Student: The target is a plasmid stabilization system protein from Myxococcota: MRLRFHPLARIEYVEAIVYLEQRREGYGERFEAEVDAVLDRARHFPRSGAQVPGFPSQVDVRAFPLRVFRYTLMVGFEGDSAVVYAVAHQQRRPSYWKDRA

The starting design is an 83-residue minibinder: SILARLALYGESLGSEKQRELYRELLKNLRAAKSDEEKAQYIDKYVAYAQENRDKLDIDTELDDEVFEATIKVLQKYADFLRQ

Predicted complex (target, then binder):
């Protein structure tokens, strides 16, 4: 399965790393490790994420919350492709990213 | 690791002029010998990009959003480097 980041999600990923490293040295690296683990699970088990409603039937959008850090990865699946649409801090307004899909 | 993520992002900028400017920043960040020097290169990039925005071929709403988001993230990174 091919996985890529939406341009705005990639920015959010870098923003999260910088923010967390400011909170404590080493948190950025731990965040990256958790994101890698969650995306690996999403690639192998797409249905393990909570389904996000409001998208065309051709696109299956799922939420994958991180356990350690208060972020959720929003991943859309279509065919053999996956796109990370958001690296969302859980305090942000719900659905702010949905127009990216 | 932050630099590696920024490098991958550069391929998503909407025009060759933007990508060219960004590659120059990355080159300078890789060569920089201190966090303050990195932060100064970021400041220079941000100032030039904002001043010359009309020359960077920002042609779509997505490209505009990506440009603005990139500026914000780089400024936050420069602030982090100076702490």
């Amino acid at each position: 399965m091919r996985l890529r980041f939406h341009p705005l999600a990639r920015i959010e990923y870098v923003e999260a790393i910088v923010y967390l490293e400011q909170r404590r040295e080493g948190y950025g690296e731990r965040f990256e490790a958790e994101v890698d683990a969650v995306l690996d699970r999403a690639r192998h088990f797409p249905r393990s994420g909570a389904q996000v409603p409001g998208f065309p039937s051709q696109v299956d959008v799922r939420a994958f919350p991180l356990r350690v850090f208060r972020y959720t990865l929003m991943v859309g699946f279509e065919g053999d492709s996956a796109v990370v649409y958001a690296v969302a801090h859980q305090q942000r307004r719900p659905s702010y990213w949905k127009d990216r899909a | 690791s932050i630099l590696a993520r920024l490098a991958l992002y550069g391929e998503s900028l909407g025009s060759e002029k933007q990508r060219e400017l960004y590659r120059e920043l990355l080159k300078n960040l890789r060569a920089a010998k201190s966090d303050e020097e990195k932060a100064q290169y970021i400041d220079k990039y941000v100032a030039y990009a904002q001043e010359n925005r009309d020359k960077l071929d920002i042609d779509t709403e997505l490209d505009d959003e990506v440009f603005e988001a990139t500026i914000k993230v780089l400024q936050k990174y420069a602030d982090f480097l100076r702490q």

How does it sit on the target?

Tutor: It has no reliably predicted placement. All structures and binding effects here are computed, not measured.

Student: That is our first reference, the running best against which each trial is judged. Good or bad for binding: S1Y with V66K?

Tutor: Bad, by prediction. The swaps add a ring at the binder's first residue and a charge in helix 4. Neither design settles into a clear pose, so contacts cannot explain the drop.

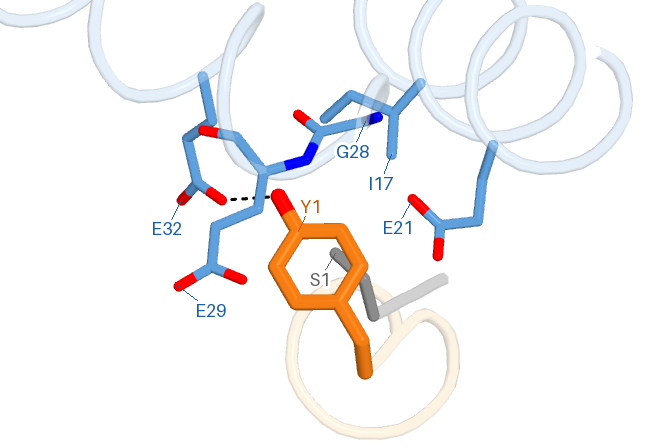
S1Y with the old binder laid onto the new pose: old side chain gray, new orange, and target Ile17, Glu21 and Glu32 blue. Here and below, any dashes link polar atoms that lie close in one sampled model; a bond that most other predictions lack is treated as absent in the text.

Student: How would you describe the impact of Y9L?

Tutor: Strongly positive, the predictions say. The binder now has a defined pose, with Leu9 in helix 1 against target Ile11 and Val14. This hydrophobic patch probably suits leucine better than a bulky ring with a polar tip. The variant becomes the reference.

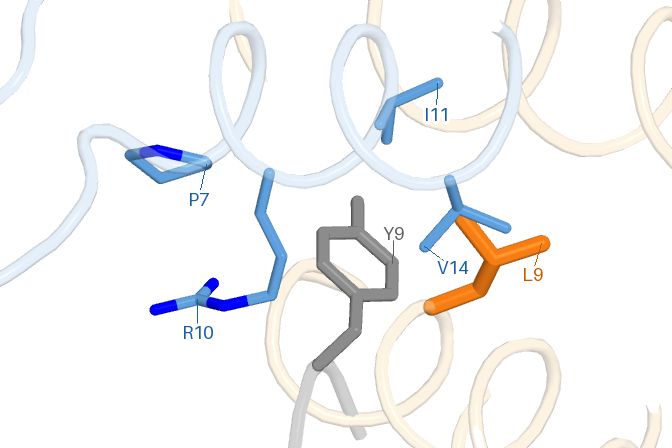
Y9L beside target Pro7, Arg10, Ile11 and Val14.

Student: Does E11R with E65Q improve binding?

Tutor: No, it is predicted to be roughly neutral, so the reference stays. Binder Arg11 still touches target Arg10 but loses the glutamate's salt bridge, and binder Gln65 stays against target Leu8. That bridge seems dispensable.

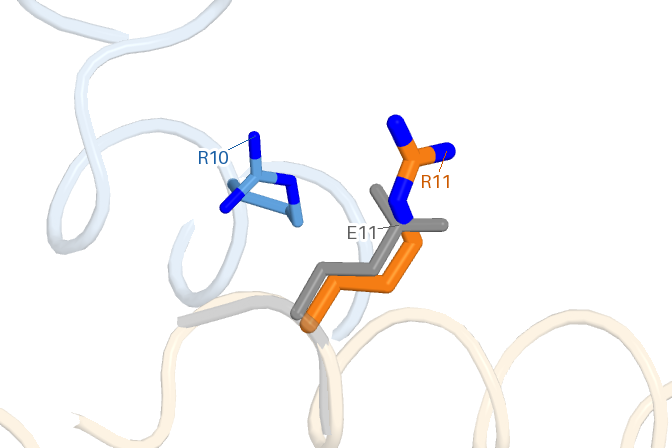
E11R beside target Arg10.

Student: Does S12W weaken or strengthen binding?

Tutor: It weakens predicted binding. Binder Ser12, in helix 1, hydrogen-bonds to target Arg10 and the backbone of target Pro7. Tryptophan lies against target Arg10, Ile11 and Val14 but makes neither bond, and binder Glu11 loses its hold on that arginine. A small polar group apparently fits better.

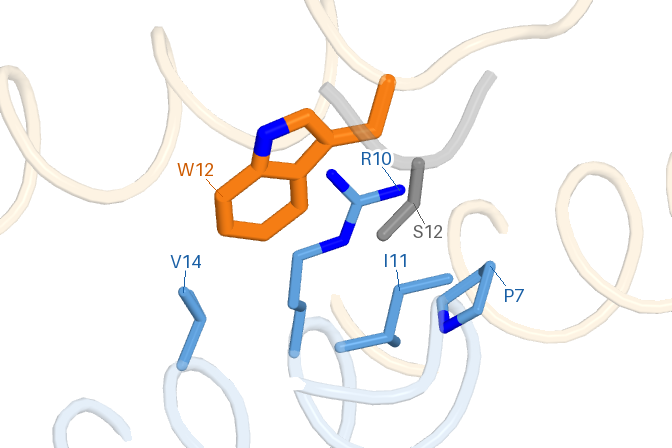
S12W beside target Pro7, Arg10, Ile11 and Val14.

Student: Does the variant with L9Y and V73R lose affinity?

Tutor: Yes, predicted affinity falls sharply. Binder Leu9 rests on target Ile11 and Val14, and binder Val73 on target Glu15, but after the swaps the pose is uncertain. Restoring tyrosine is a likely cause, though arginine may contribute.

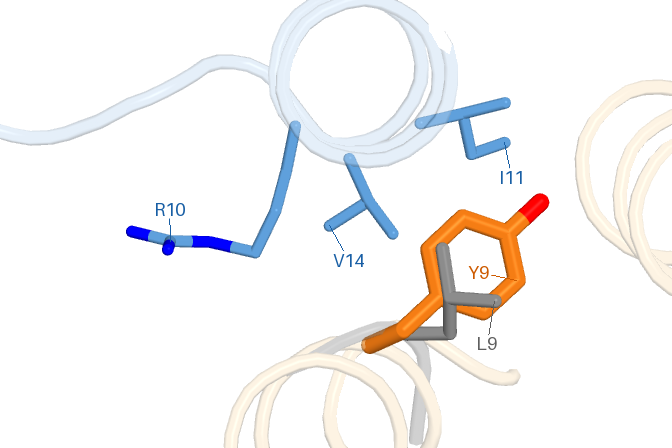
L9Y beside target Arg10, Ile11 and Val14.

Student: Good or bad for binding: L62V with E65V?

Tutor: Very bad, as modelled. Both original helix 4 residues touch target Leu8. Binder Val65 still does, but the shorter Val62 has no consistent contact. Lost reach and valine's modest helix propensity could both matter.

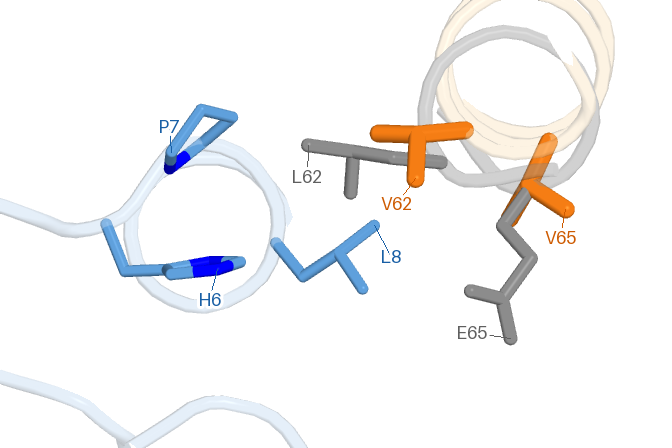
L62V and E65V beside target His6, Pro7 and Leu8.

Student: What is the impact of A69L with V73L?

Tutor: Negative, most likely, for predicted binding. Binder Leu69 keeps target Ile11, and binder Leu73 touches target Val14 as well as Glu15. However, binder Ser12, Val66 and Tyr77 lose contact with target Ile11, Leu8 and Val18, respectively. The added bulk may wedge neighbours away.

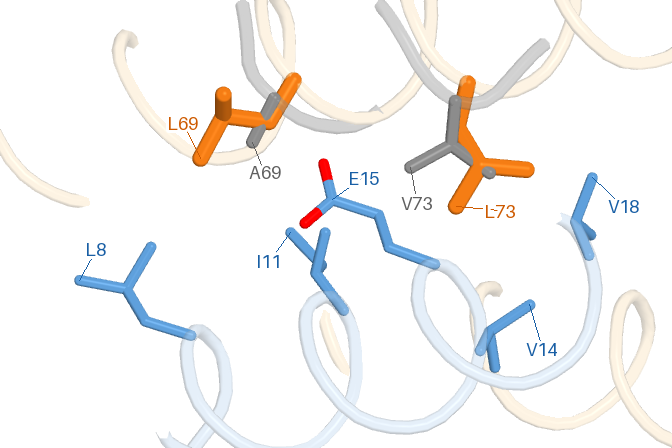
A69L and V73L beside target Ile11, Val14 and Glu15.

Student: Does L62V with F80M improve binding?

Tutor: No, it makes computed binding worse. Binder Val62 leaves target Leu8 and only grazes His6, while binder Met80 meets target Gln22 as phenylalanine does. Both trials with L62V fare poorly, casting suspicion on it, though neither isolates it.

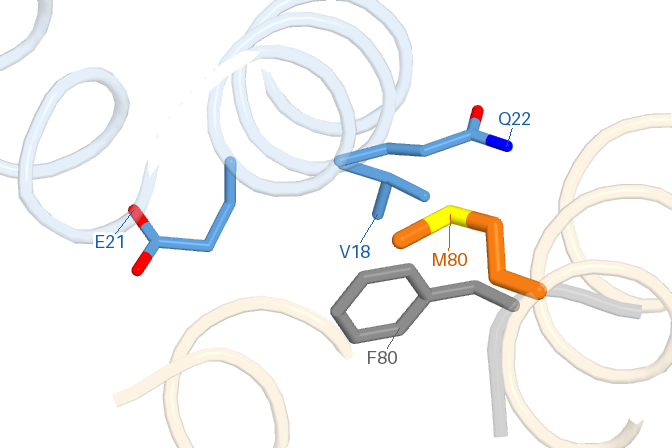
F80M beside target Val18, Glu21 and Gln22.

Student: Does S12W with Q83T weaken or strengthen binding?

Tutor: It greatly weakens modelled binding. Tryptophan again forfeits serine's hydrogen bonds to target Pro7 and Arg10. Binder position 83, at the chain's end, makes no lasting contact either way, so contacts don't explain the steeper drop than with S12W alone.

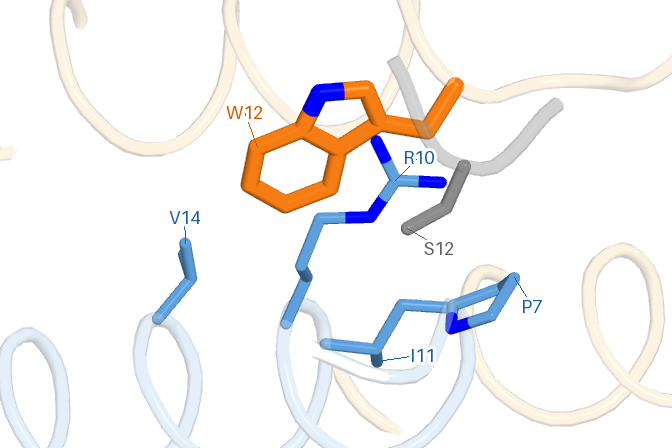
S12W with target Pro7, Arg10, Ile11 and Val14.

Student: Does the variant with L9M and F80L lose affinity?

Tutor: No, it gains predicted affinity and becomes the reference. Binder Met9 keeps target Ile11 and Val14, while binder Leu80, in helix 4, reaches target Glu21 as well as Gln22. Binder Arg5 and Val73 pick up target Val14, although binder Leu8 leaves it and binder Glu11 and Lys76 lose salt bridges. Better packing may outweigh those losses, but neither swap can take sole credit.

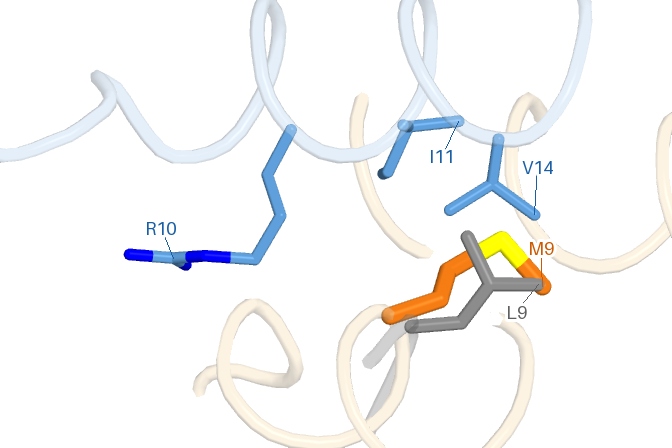
L9M beside target Arg10, Ile11 and Val14.

Student: Good or bad for binding: L8P with V66F?

Tutor: Very bad, by prediction. Binder position 8 keeps target Arg10 but loses Tyr13, and binder position 66 trades target Leu8 for Pro7. Proline lacks the backbone hydrogen a helix uses and may distort helix 1, while phenylalanine may crowd its site.

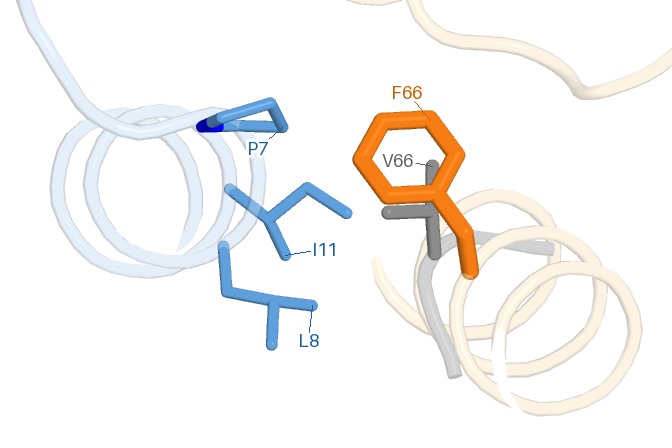
V66F beside target Pro7, Leu8 and Ile11.

Student: How would you describe the impact of L6P with L80R?

Tutor: Strongly negative, as computed, leaving no dependable pose. Binder Leu6 only brushes target Val14, so proline there may act by disrupting helix 1. Arginine could also disturb binder Leu80's fit against target Glu21 and Gln22.

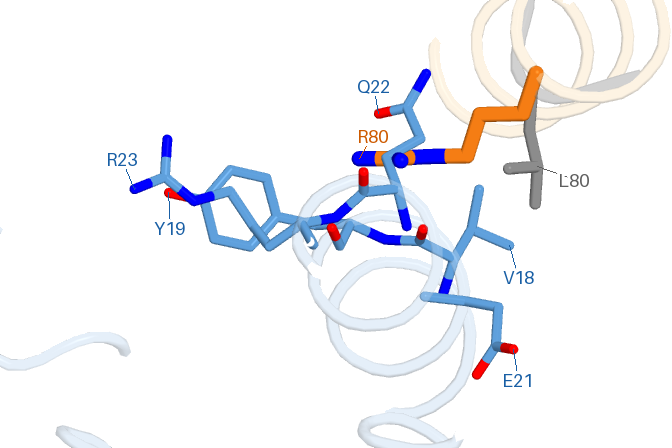
L80R laid onto the earlier design's pose, beside target Val18, Glu21 and Gln22.

Student: Does E65L with A69I improve binding?

Tutor: No, predicted binding is much worse. Binder positions 65 and 69 still touch target Leu8 and Ile11, respectively, so the contacts offer no explanation. Crowding at position 69 is plausible, as with A69L, but unproven.

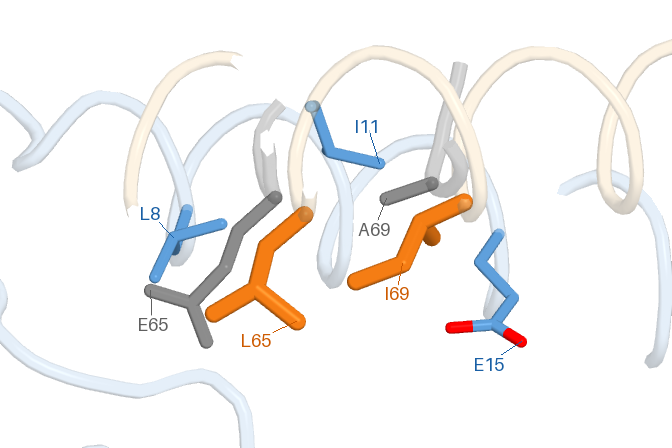
E65L and A69I beside target Leu8, Ile11 and Glu15.

Student: Does D35N weaken or strengthen binding?

Tutor: Neither; predicted binding is about steady, and the reference stays. The swap removes a charge in binder helix 3, where neither side chain engages the target.

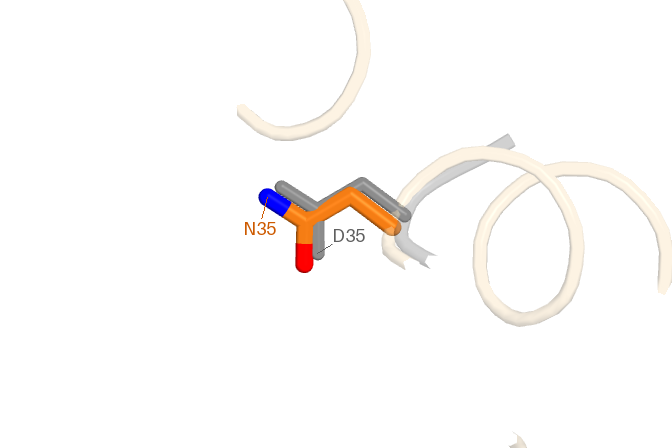
D35N, with no target residue close enough to draw.

Student: Does the variant with I2T and V73M lose affinity?

Tutor: Yes, modelled affinity is lost. Binder Ile2 rests on target Glu21, whereas threonine only skims target Val18. Binder Met73 extends to that valine, but binder Leu80 loses target Glu21, and binder Glu65 nears the like-charged target Asp99. Either swap could be responsible.

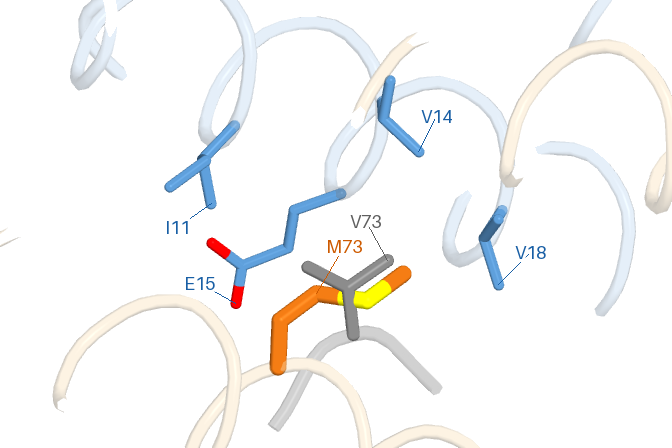
V73M beside target Ile11, Val14, Glu15 and Val18.

Student: Good or bad for binding: I2K?

Tutor: Very bad, the predictions say. Despite its opposite charge, binder Lys2 hardly meets target Glu21, and binder Arg5 loses target Val14. Isoleucine probably serves this end of helix 1 by packing against the glutamate's nonpolar stem.

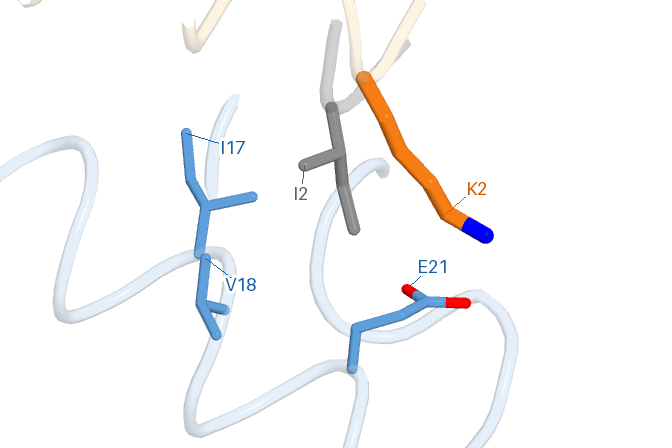
I2K beside target Ile17, Val18 and Glu21.

Student: What is the impact of E11D?

Tutor: Negligible, most likely, for predicted binding, so it is not kept. The shorter acid still touches target Arg10. Together with the trial containing E11R, this suggests a tolerant position.

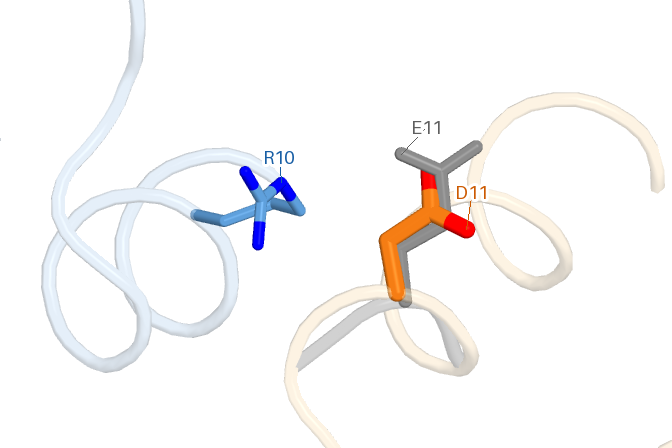
E11D beside target Arg10.

Student: Does Y77F improve binding?

Tutor: No, it is computed to be roughly neutral and is not carried forward. Binder Tyr77 grazes target Val18, and phenylalanine sits more fully against it. Neither the hydroxyl nor the closer contact seems to matter much.

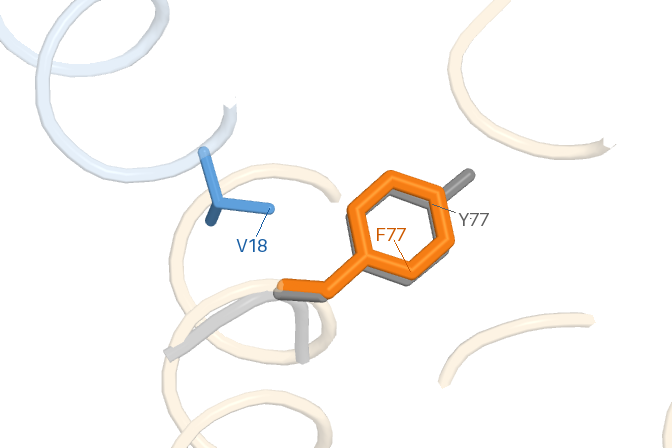
Y77F beside target Val18.

Student: Does V73F weaken or strengthen binding?

Tutor: It weakens predicted binding. The ring keeps target Glu15 but trades Val14 for Val18, and binder Leu80 loses target Glu21. Every trial enlarging binder Val73 fares worse, and this lone swap suggests that room is limited.

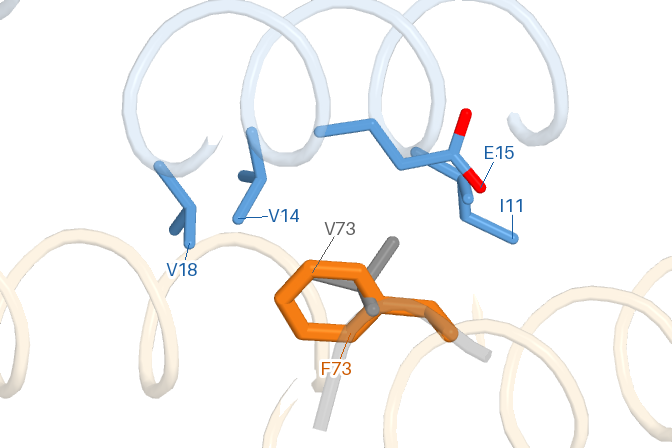
V73F beside target Ile11, Val14, Glu15 and Val18.

Student: Which design ranks best overall?

Tutor: The one differing from the start by Y9M and F80L, with far better predicted binding and a confidently modelled interface: SILARLALMGESLGSEKQRELYRELLKNLRAAKSDEEKAQYIDKYVAYAQENRDKLDIDTELDDEVFEATIKVLQKYADLLRQ

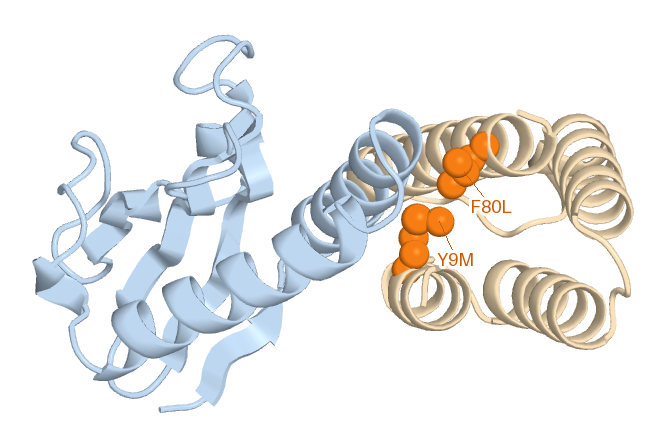
The final complex, target pale blue and binder pale orange, with side chains that differ from the start as orange spheres.

Student: What does this target want from a binder?

Tutor: The predictions favor helices 1 and 4 covering the target's helical face around Leu8, Ile11, Val14 and Val18. In binder helix 1, they favor methionine or leucine at position 9, hydrophobic Ile2 against target Glu21, and small, hydrogen-bonding Ser12 by target Pro7 and Arg10.

In binder helix 4, they favor compact Val73 and, on the weaker evidence of paired swaps, small Ala69 and aliphatic Leu62, Val66 and Leu80. Binder Arg5 and Lys72 form modelled salt bridges with target Glu32 and Glu15, though no swap tests them. Binder positions 11, 35 and 77 tolerate conservative changes.

The predictions argue against tyrosine at binder position 9, tryptophan at 12, lysine at 2 and extra bulk at 73, and, less directly, against enlarging Ala69, shortening Leu62 or putting proline in helix 1.